User: My target is a bacterial winged helix DNA-binding domain-containing protein: MVKTRPAFNPIVHPAHRLQICSFLAGVKEGEFRPLREELGVSDSVLSKQLRILEEAGYVALRKAPVAGKGRVRTWITLTRPGKRALESHIAALHRMTRGALPVA

My starting antibody Fv is: VH: QVQLVQSGAEVKKPGASVKVSCKASGYKYKFGYINWMRQAPGQGLEWMGWIKRSSGGTTYADKFQGRVTFTLDTSISTAYMELSRLRSDDTAVYYCARSLFLMGNLYYWGQGTLVTVSS VL: DVVMTQSPLSLPVTLGQPASISCRSSQSLLNIIGLRLLHWYLQKPGQSPQLLIYLASERASGVPDRFSGSGSGTDFTLKISRVEAEDVGVYYCMQAVQAPYTFGQGTKLEIK

Backbone model:
Amino acid sequence: MVKTRPAFNPIVHPAHRLQICSFLAGVKEGEFRPLREELGVSDSVLSKQLRILEEAGYVALRKAPVAGKGRVRTWITLTRPGKRALESHIAALHRMTRGALPVA
Amino acid sequence: QVQLVQSGAEVKKPGASVKVSCKASGYKYKFGYINWMRQAPGQGLEWMGWIKRSSGGTTYADKFQGRVTFTLDTSISTAYMELSRLRSDDTAVYYCARSLFLMGNLYYWGQGTLVTVSS
Amino acid sequence: DVVMTQSPLSLPVTLGQPASISCRSSQSLLNIIGLRLLHWYLQKPGQSPQLLIYLASERASGVPDRFSGSGSGTDFTLKISRVEAEDVGVYYCMQAVQAPYTFGQGTKLEIK
């Protein structure tokens, strides 16, 4: 594993986007509504943040039906570029805070 | 819909222990922290510490270190706060509340549990 | 510990009029990554506290826009542009910069 070089990332840095990326790094795939509920934010807040992350290439959204149901769920994954951006950003934060800031 | 539901009121004698439960429903994932606060009658809020839901890791306010224990039973999505060697000045409403890393805002709260310690 | 000081502690307000609550901390609540770790809660009579404002100025979900928060460093303000009957209760500020998290003493808002 190549160690990630510290690099501050303004896309990942805002509080909600940092929380979203850290959450997604801890699961294989996140579902929109449970993620929104875990974060305690509105649908519009989460949608806006995910769009910004998707435009940066850091998350991928896919729609898939729930088995045996007519509803479609939105699933979110942290992409490999997103994971690297998060890791380099956290390394930059650790350097700035001397490791005081907890990671997810 | 996310809810935190706490166990019912308790009356205890000095020197006893109390264990308050906080059941989280509606959560799919086990992220974030359960914080514990208390509020003595007519007084303000006091933070007691937290437990990290993913690991069971705890942080206690120094004032309560050695007397309080936080635990999790993830099979029933329940957090517990146990306070031992109770004193009359431990009489308070005890609250659980949820936070995430980074911001520490307490965005969902339980309904509170009155613990009365009478000598 | 970080000491949080609210003023006023008692705030009688005429219905429909503005209200302002001050919260001061013994040290800066701006962390090194730029977050203002100051949060406001309302505890209505007989209820548990509920989050109103987080990160000094962000409204929590469902909170009306007549509530606003401002401030930086050590001085923070919660404003209500037009007080309604449902706003009665005790307002608390809280810092989350470092453990133990600490609250102000509370400001009891009442309708005159």

Where do they meet?

Model: The heavy chain covers target Q19, F23, E38 and their neighbors, while the light chain reaches target H13, H16 and T97. Numbering is sequential along each chain. Every structure and effect on binding here is computed, not measured.

User: What does heavy Y29F do?

Model: Heavy Y29, in CDR-H1, touches target F23, V27, P34 and E38 and hydrogen-bonds to the E31 backbone. The mutation is predicted to weaken binding. Its pose is uncertain, but the missing hydroxyl may matter.

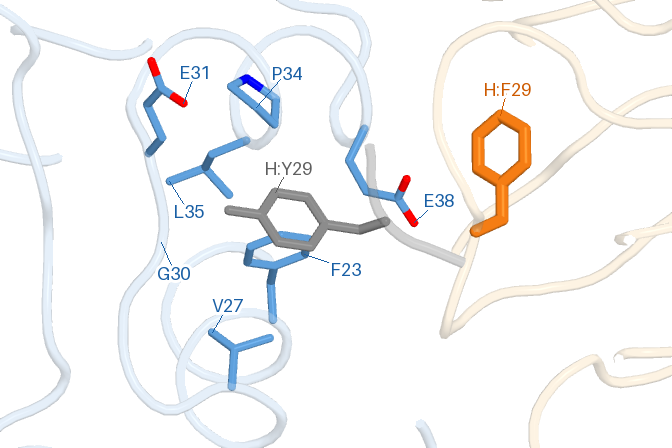
Heavy Y29F, with the old side chain gray, the new one orange, and target residues including F23, E31 and E38 blue. Each close-up shows one of several predicted models, with close polar atoms joined by dashes; the text goes by what most predictions agree on, which may be fewer bonds.

User: And heavy F31Y?

Model: Heavy F31, in the same loop, rests against target F23 and V27. The calculation disfavors tyrosine. No reliable pose emerges, though a hydroxyl may suit this nonpolar patch poorly.

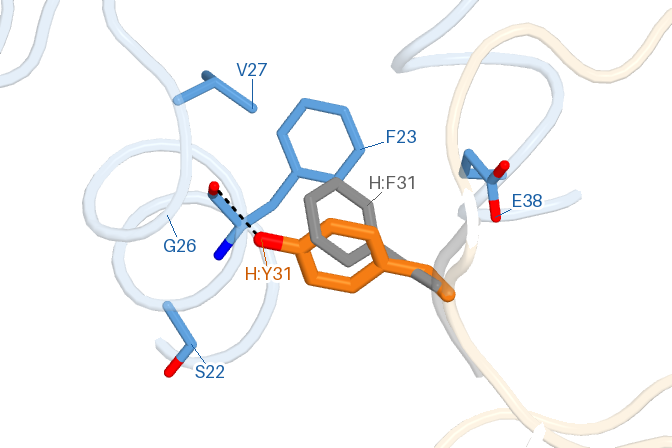
Heavy F31Y near target F23 and V27.

User: What about heavy R98Y?

Model: Heavy R98, in CDR-H3, forms a salt bridge with target E38 and hydrogen-bonds to its backbone. This mutation is predicted to be deleterious. The new contacts are unclear, but neutral tyrosine cannot keep the charge pair.

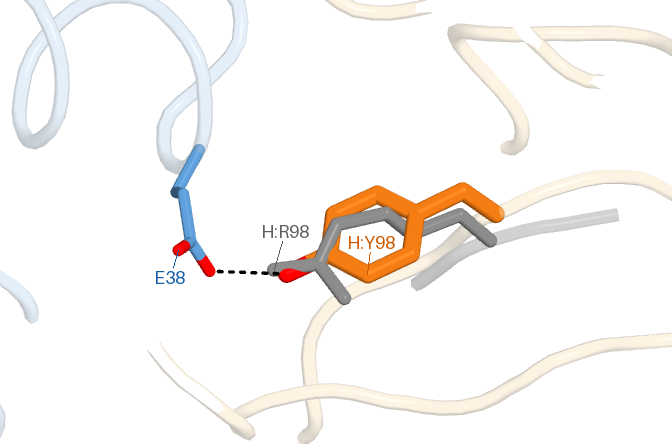
Heavy R98Y beside target E38.

User: Heavy R98D?

Model: Replacing the same partner of target E38 with aspartate is predicted to weaken binding greatly. The mutant cannot be placed with confidence; plausibly, attraction turns into repulsion.

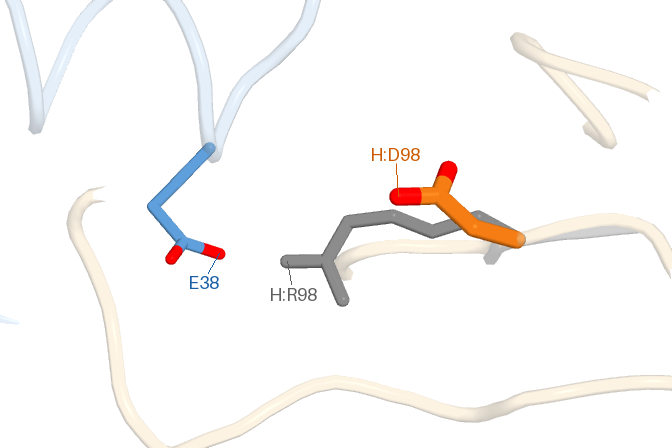
Heavy R98D laid onto the parent's pose, with target E38.

User: How does heavy L100G fare?

Model: Heavy L100, in CDR-H3, lies against target Q19 and L39. The mutation is predicted to be roughly neutral, so the starting design remains the parent. Glycine only grazes target Q19. Heavy F31 trades target V27 for L39, light S61 gains target S42, and heavy L102 loses target A15. These shifts may compensate for the missing side chain.

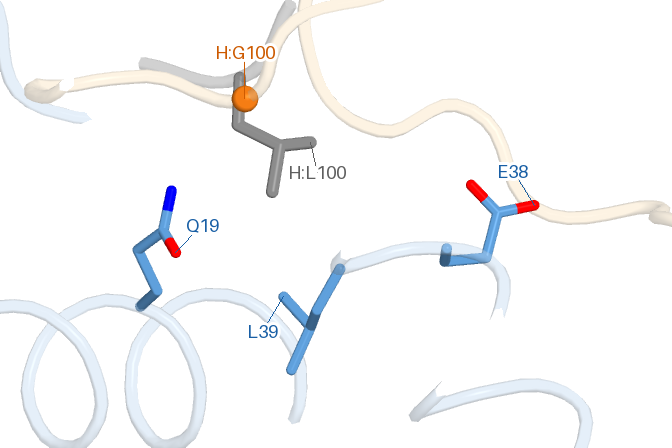
Heavy L100G with target Q19 and L39.

User: And heavy R98E?

Model: Glutamate in place of the arginine that pairs with target E38 is strongly disfavored by the calculation. Its geometry is unresolved, but like aspartate it probably brings two negative charges together.

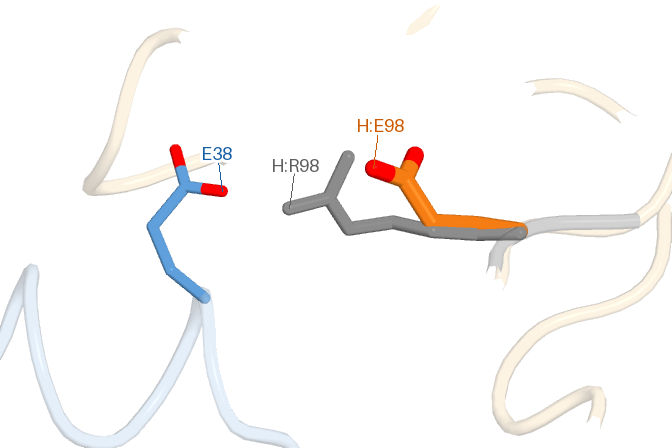
Heavy R98E superimposed on the parent's pose, beside target E38.

User: Heavy R98W?

Model: Here a bulky ring replaces that arginine at target E38, and predicted binding weakens sharply. There is no dependable pose. All four replacements remove the positive charge, which suggests that the salt bridge matters.

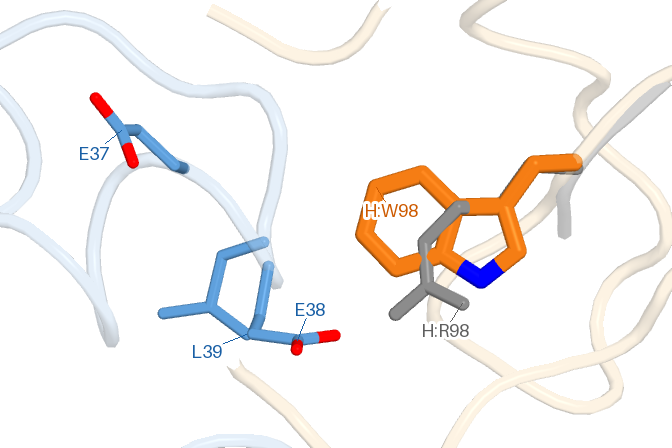
Heavy R98W with target E37, E38 and L39.

User: What happens with light Y54F?

Model: Light Y54, a framework residue, both leans on target H16 and hydrogen-bonds to it. The mutation is predicted to be highly deleterious. Its contacts are uncertain, but only the hydroxyl is removed, pointing to that hydrogen bond.

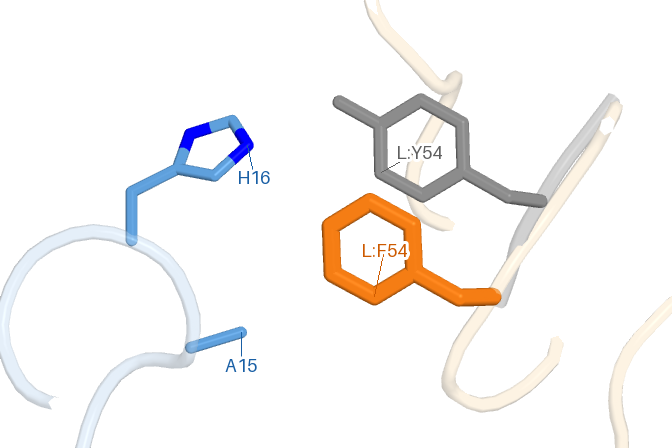
Light Y54F near target A15 and H16.

User: And heavy F101N?

Model: Heavy F101, in CDR-H3, contacts target Q19, S22 and A104, and its backbone hydrogen-bonds to Q19. The calculation heavily disfavors asparagine and gives no trustworthy pose. A small polar amide probably cannot cover the surface that the ring does.

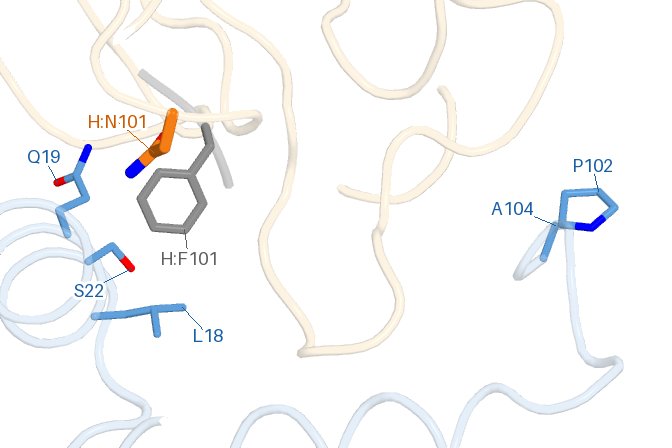
Heavy F101N with target Q19, S22 and A104.

User: What about heavy M103K?

Model: Heavy M103, also in CDR-H3, touches target A15. Lysine is predicted to weaken binding greatly. Its placement is unclear, though burying a long, charged side chain here could be costly.

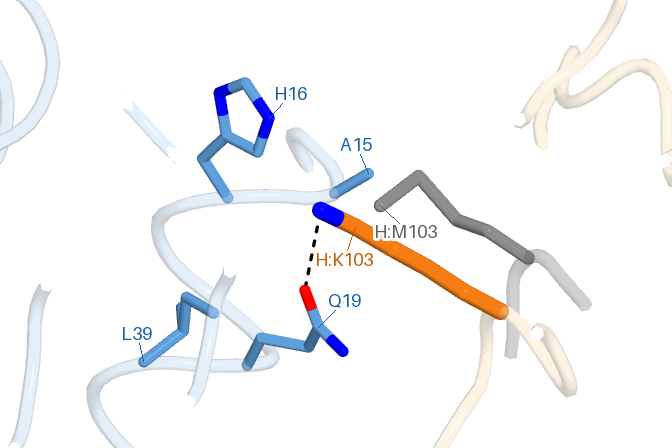
Heavy M103K near target A15, H16 and Q19.

User: Light Y54T?

Model: This swaps the tyrosine bonded to target H16 for a shorter hydroxyl-bearing residue. The predicted effect is strongly deleterious, with no settled pose. Threonine probably cannot reach as far; together with the phenylalanine mutant, this suggests a need for a hydroxyl at tyrosine's length.

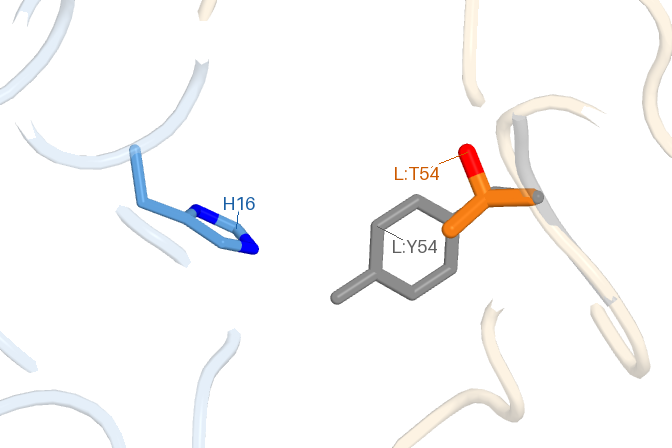
Light Y54T laid onto the parent's pose, with target H16.

User: How about heavy Y29D?

Model: Aspartate replaces the ring lying among target F23, V27, P34 and E38, and is strongly disfavored by the calculation. The new contacts are unknown. Lost packing and an acid near target E31 and E38 could explain why it fares worse than phenylalanine.

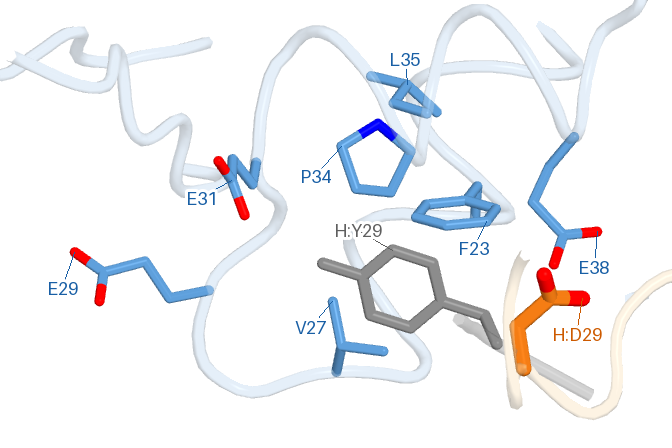
Heavy Y29D overlaid on the parent's pose, with target F23, E31, P34 and E38.

User: And heavy Y107R?

Model: Heavy Y107, in CDR-H3, lies along target E38, L39 and G40 and hydrogen-bonds to the E38 backbone. Binding is predicted to weaken. The pose is doubtful, but flexible arginine may fail to reproduce the ring's fit, despite the nearby acid.

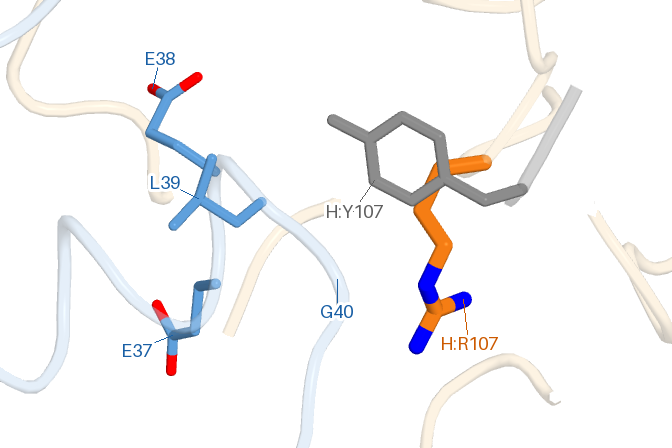
Heavy Y107R beside target E38, L39 and G40.

User: Heavy F101M?

Model: Exchanging the ring on target Q19, S22 and A104 for methionine is predicted to be deleterious, though less so than asparagine. No firm pose is available; a nonpolar chain may replace only part of the aromatic surface.

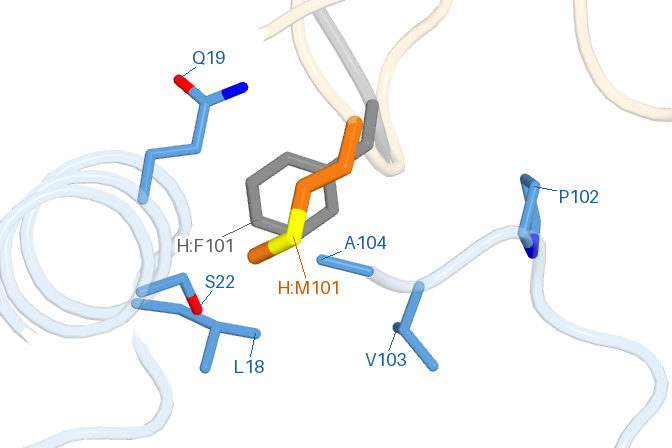
Heavy F101M with target L18, Q19 and S22.

User: What does heavy M103T do?

Model: It replaces the methionine on target A15 with a short polar residue. This is predicted to strengthen binding greatly, and the mutant becomes the parent. Heavy T103 hydrogen-bonds to target Q19, heavy F101 gains contact with target L18, and heavy Y108 bonds to the target E37 backbone. Meanwhile, heavy Y29 loses its hydrogen bonds to target E31 and E38, and heavy F31 leaves target V27. Unlike lysine, threonine offers a compact, uncharged partner for target Q19, which may help seat the loop.

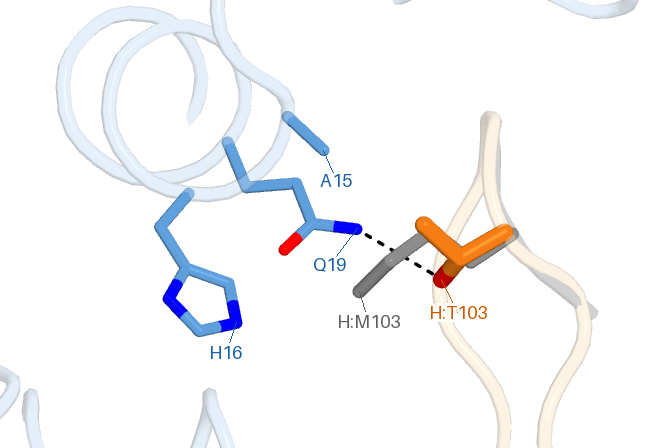
Heavy M103T near target A15, H16 and Q19.

User: And heavy F101W on that parent?

Model: Heavy F101 now touches target L18, Q19, S22, P102, V103 and A104. Tryptophan is predicted to be beneficial and is carried forward. It keeps those contacts and the backbone bond to target Q19, and adds a hydrogen bond to the target P102 backbone. Light I33 also shifts its packing from target H13 to L93. The indole probably preserves the aromatic surface that asparagine and methionine lack, while supplying an NH donor.

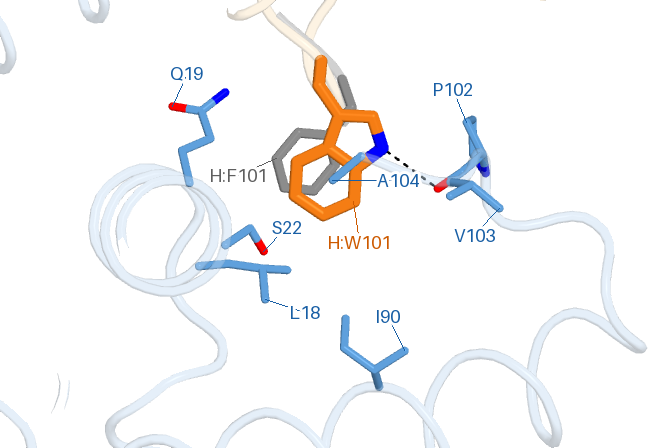
Heavy F101W with target L18, Q19, S22 and P102.

User: Which design comes out best overall?

Model: The calculation favors heavy M103T + F101W, by a wide margin over the start: VH: QVQLVQSGAEVKKPGASVKVSCKASGYKYKFGYINWMRQAPGQGLEWMGWIKRSSGGTTYADKFQGRVTFTLDTSISTAYMELSRLRSDDTAVYYCARSLWLTGNLYYWGQGTLVTVSS VL: DVVMTQSPLSLPVTLGQPASISCRSSQSLLNIIGLRLLHWYLQKPGQSPQLLIYLASERASGVPDRFSGSGSGTDFTLKISRVEAEDVGVYYCMQAVQAPYTFGQGTKLEIK

Its interface is predicted with moderate confidence. In it, heavy Y29 again bonds to the target E31 backbone, and heavy K52 bonds to the backbone of target V103 and A104.

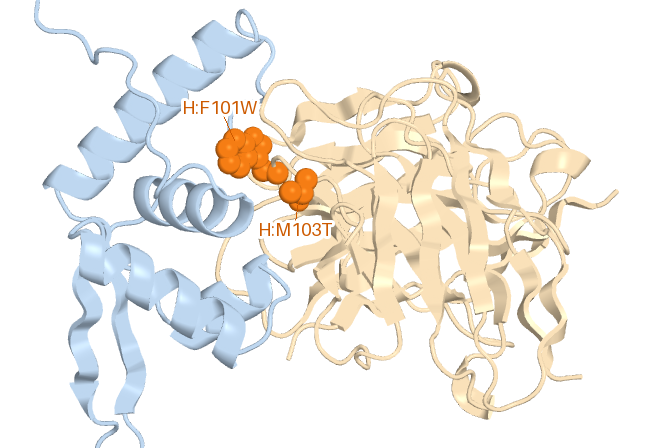
The final complex, with the target pale blue, the antibody pale orange, and heavy W101 and T103 as orange spheres.

User: What does this target want from a binder?

Model: Around target Q19, the predictions favor a large aromatic at heavy 101, preferably tryptophan, and a small, neutral hydrogen-bonding residue, threonine, at heavy 103. Around target E38, they favor arginine at heavy 98 and tyrosines at heavy 29 and 107. They also prefer phenylalanine at heavy 31 against target F23, and tyrosine at light 54 against target H16. Heavy 100 appears to tolerate glycine.

They disfavor acids or aromatics at heavy 98, aspartate at heavy 29, lysine at heavy 103, losing the ring at heavy 101 or 107, and removing the hydroxyl at heavy 29 or light 54.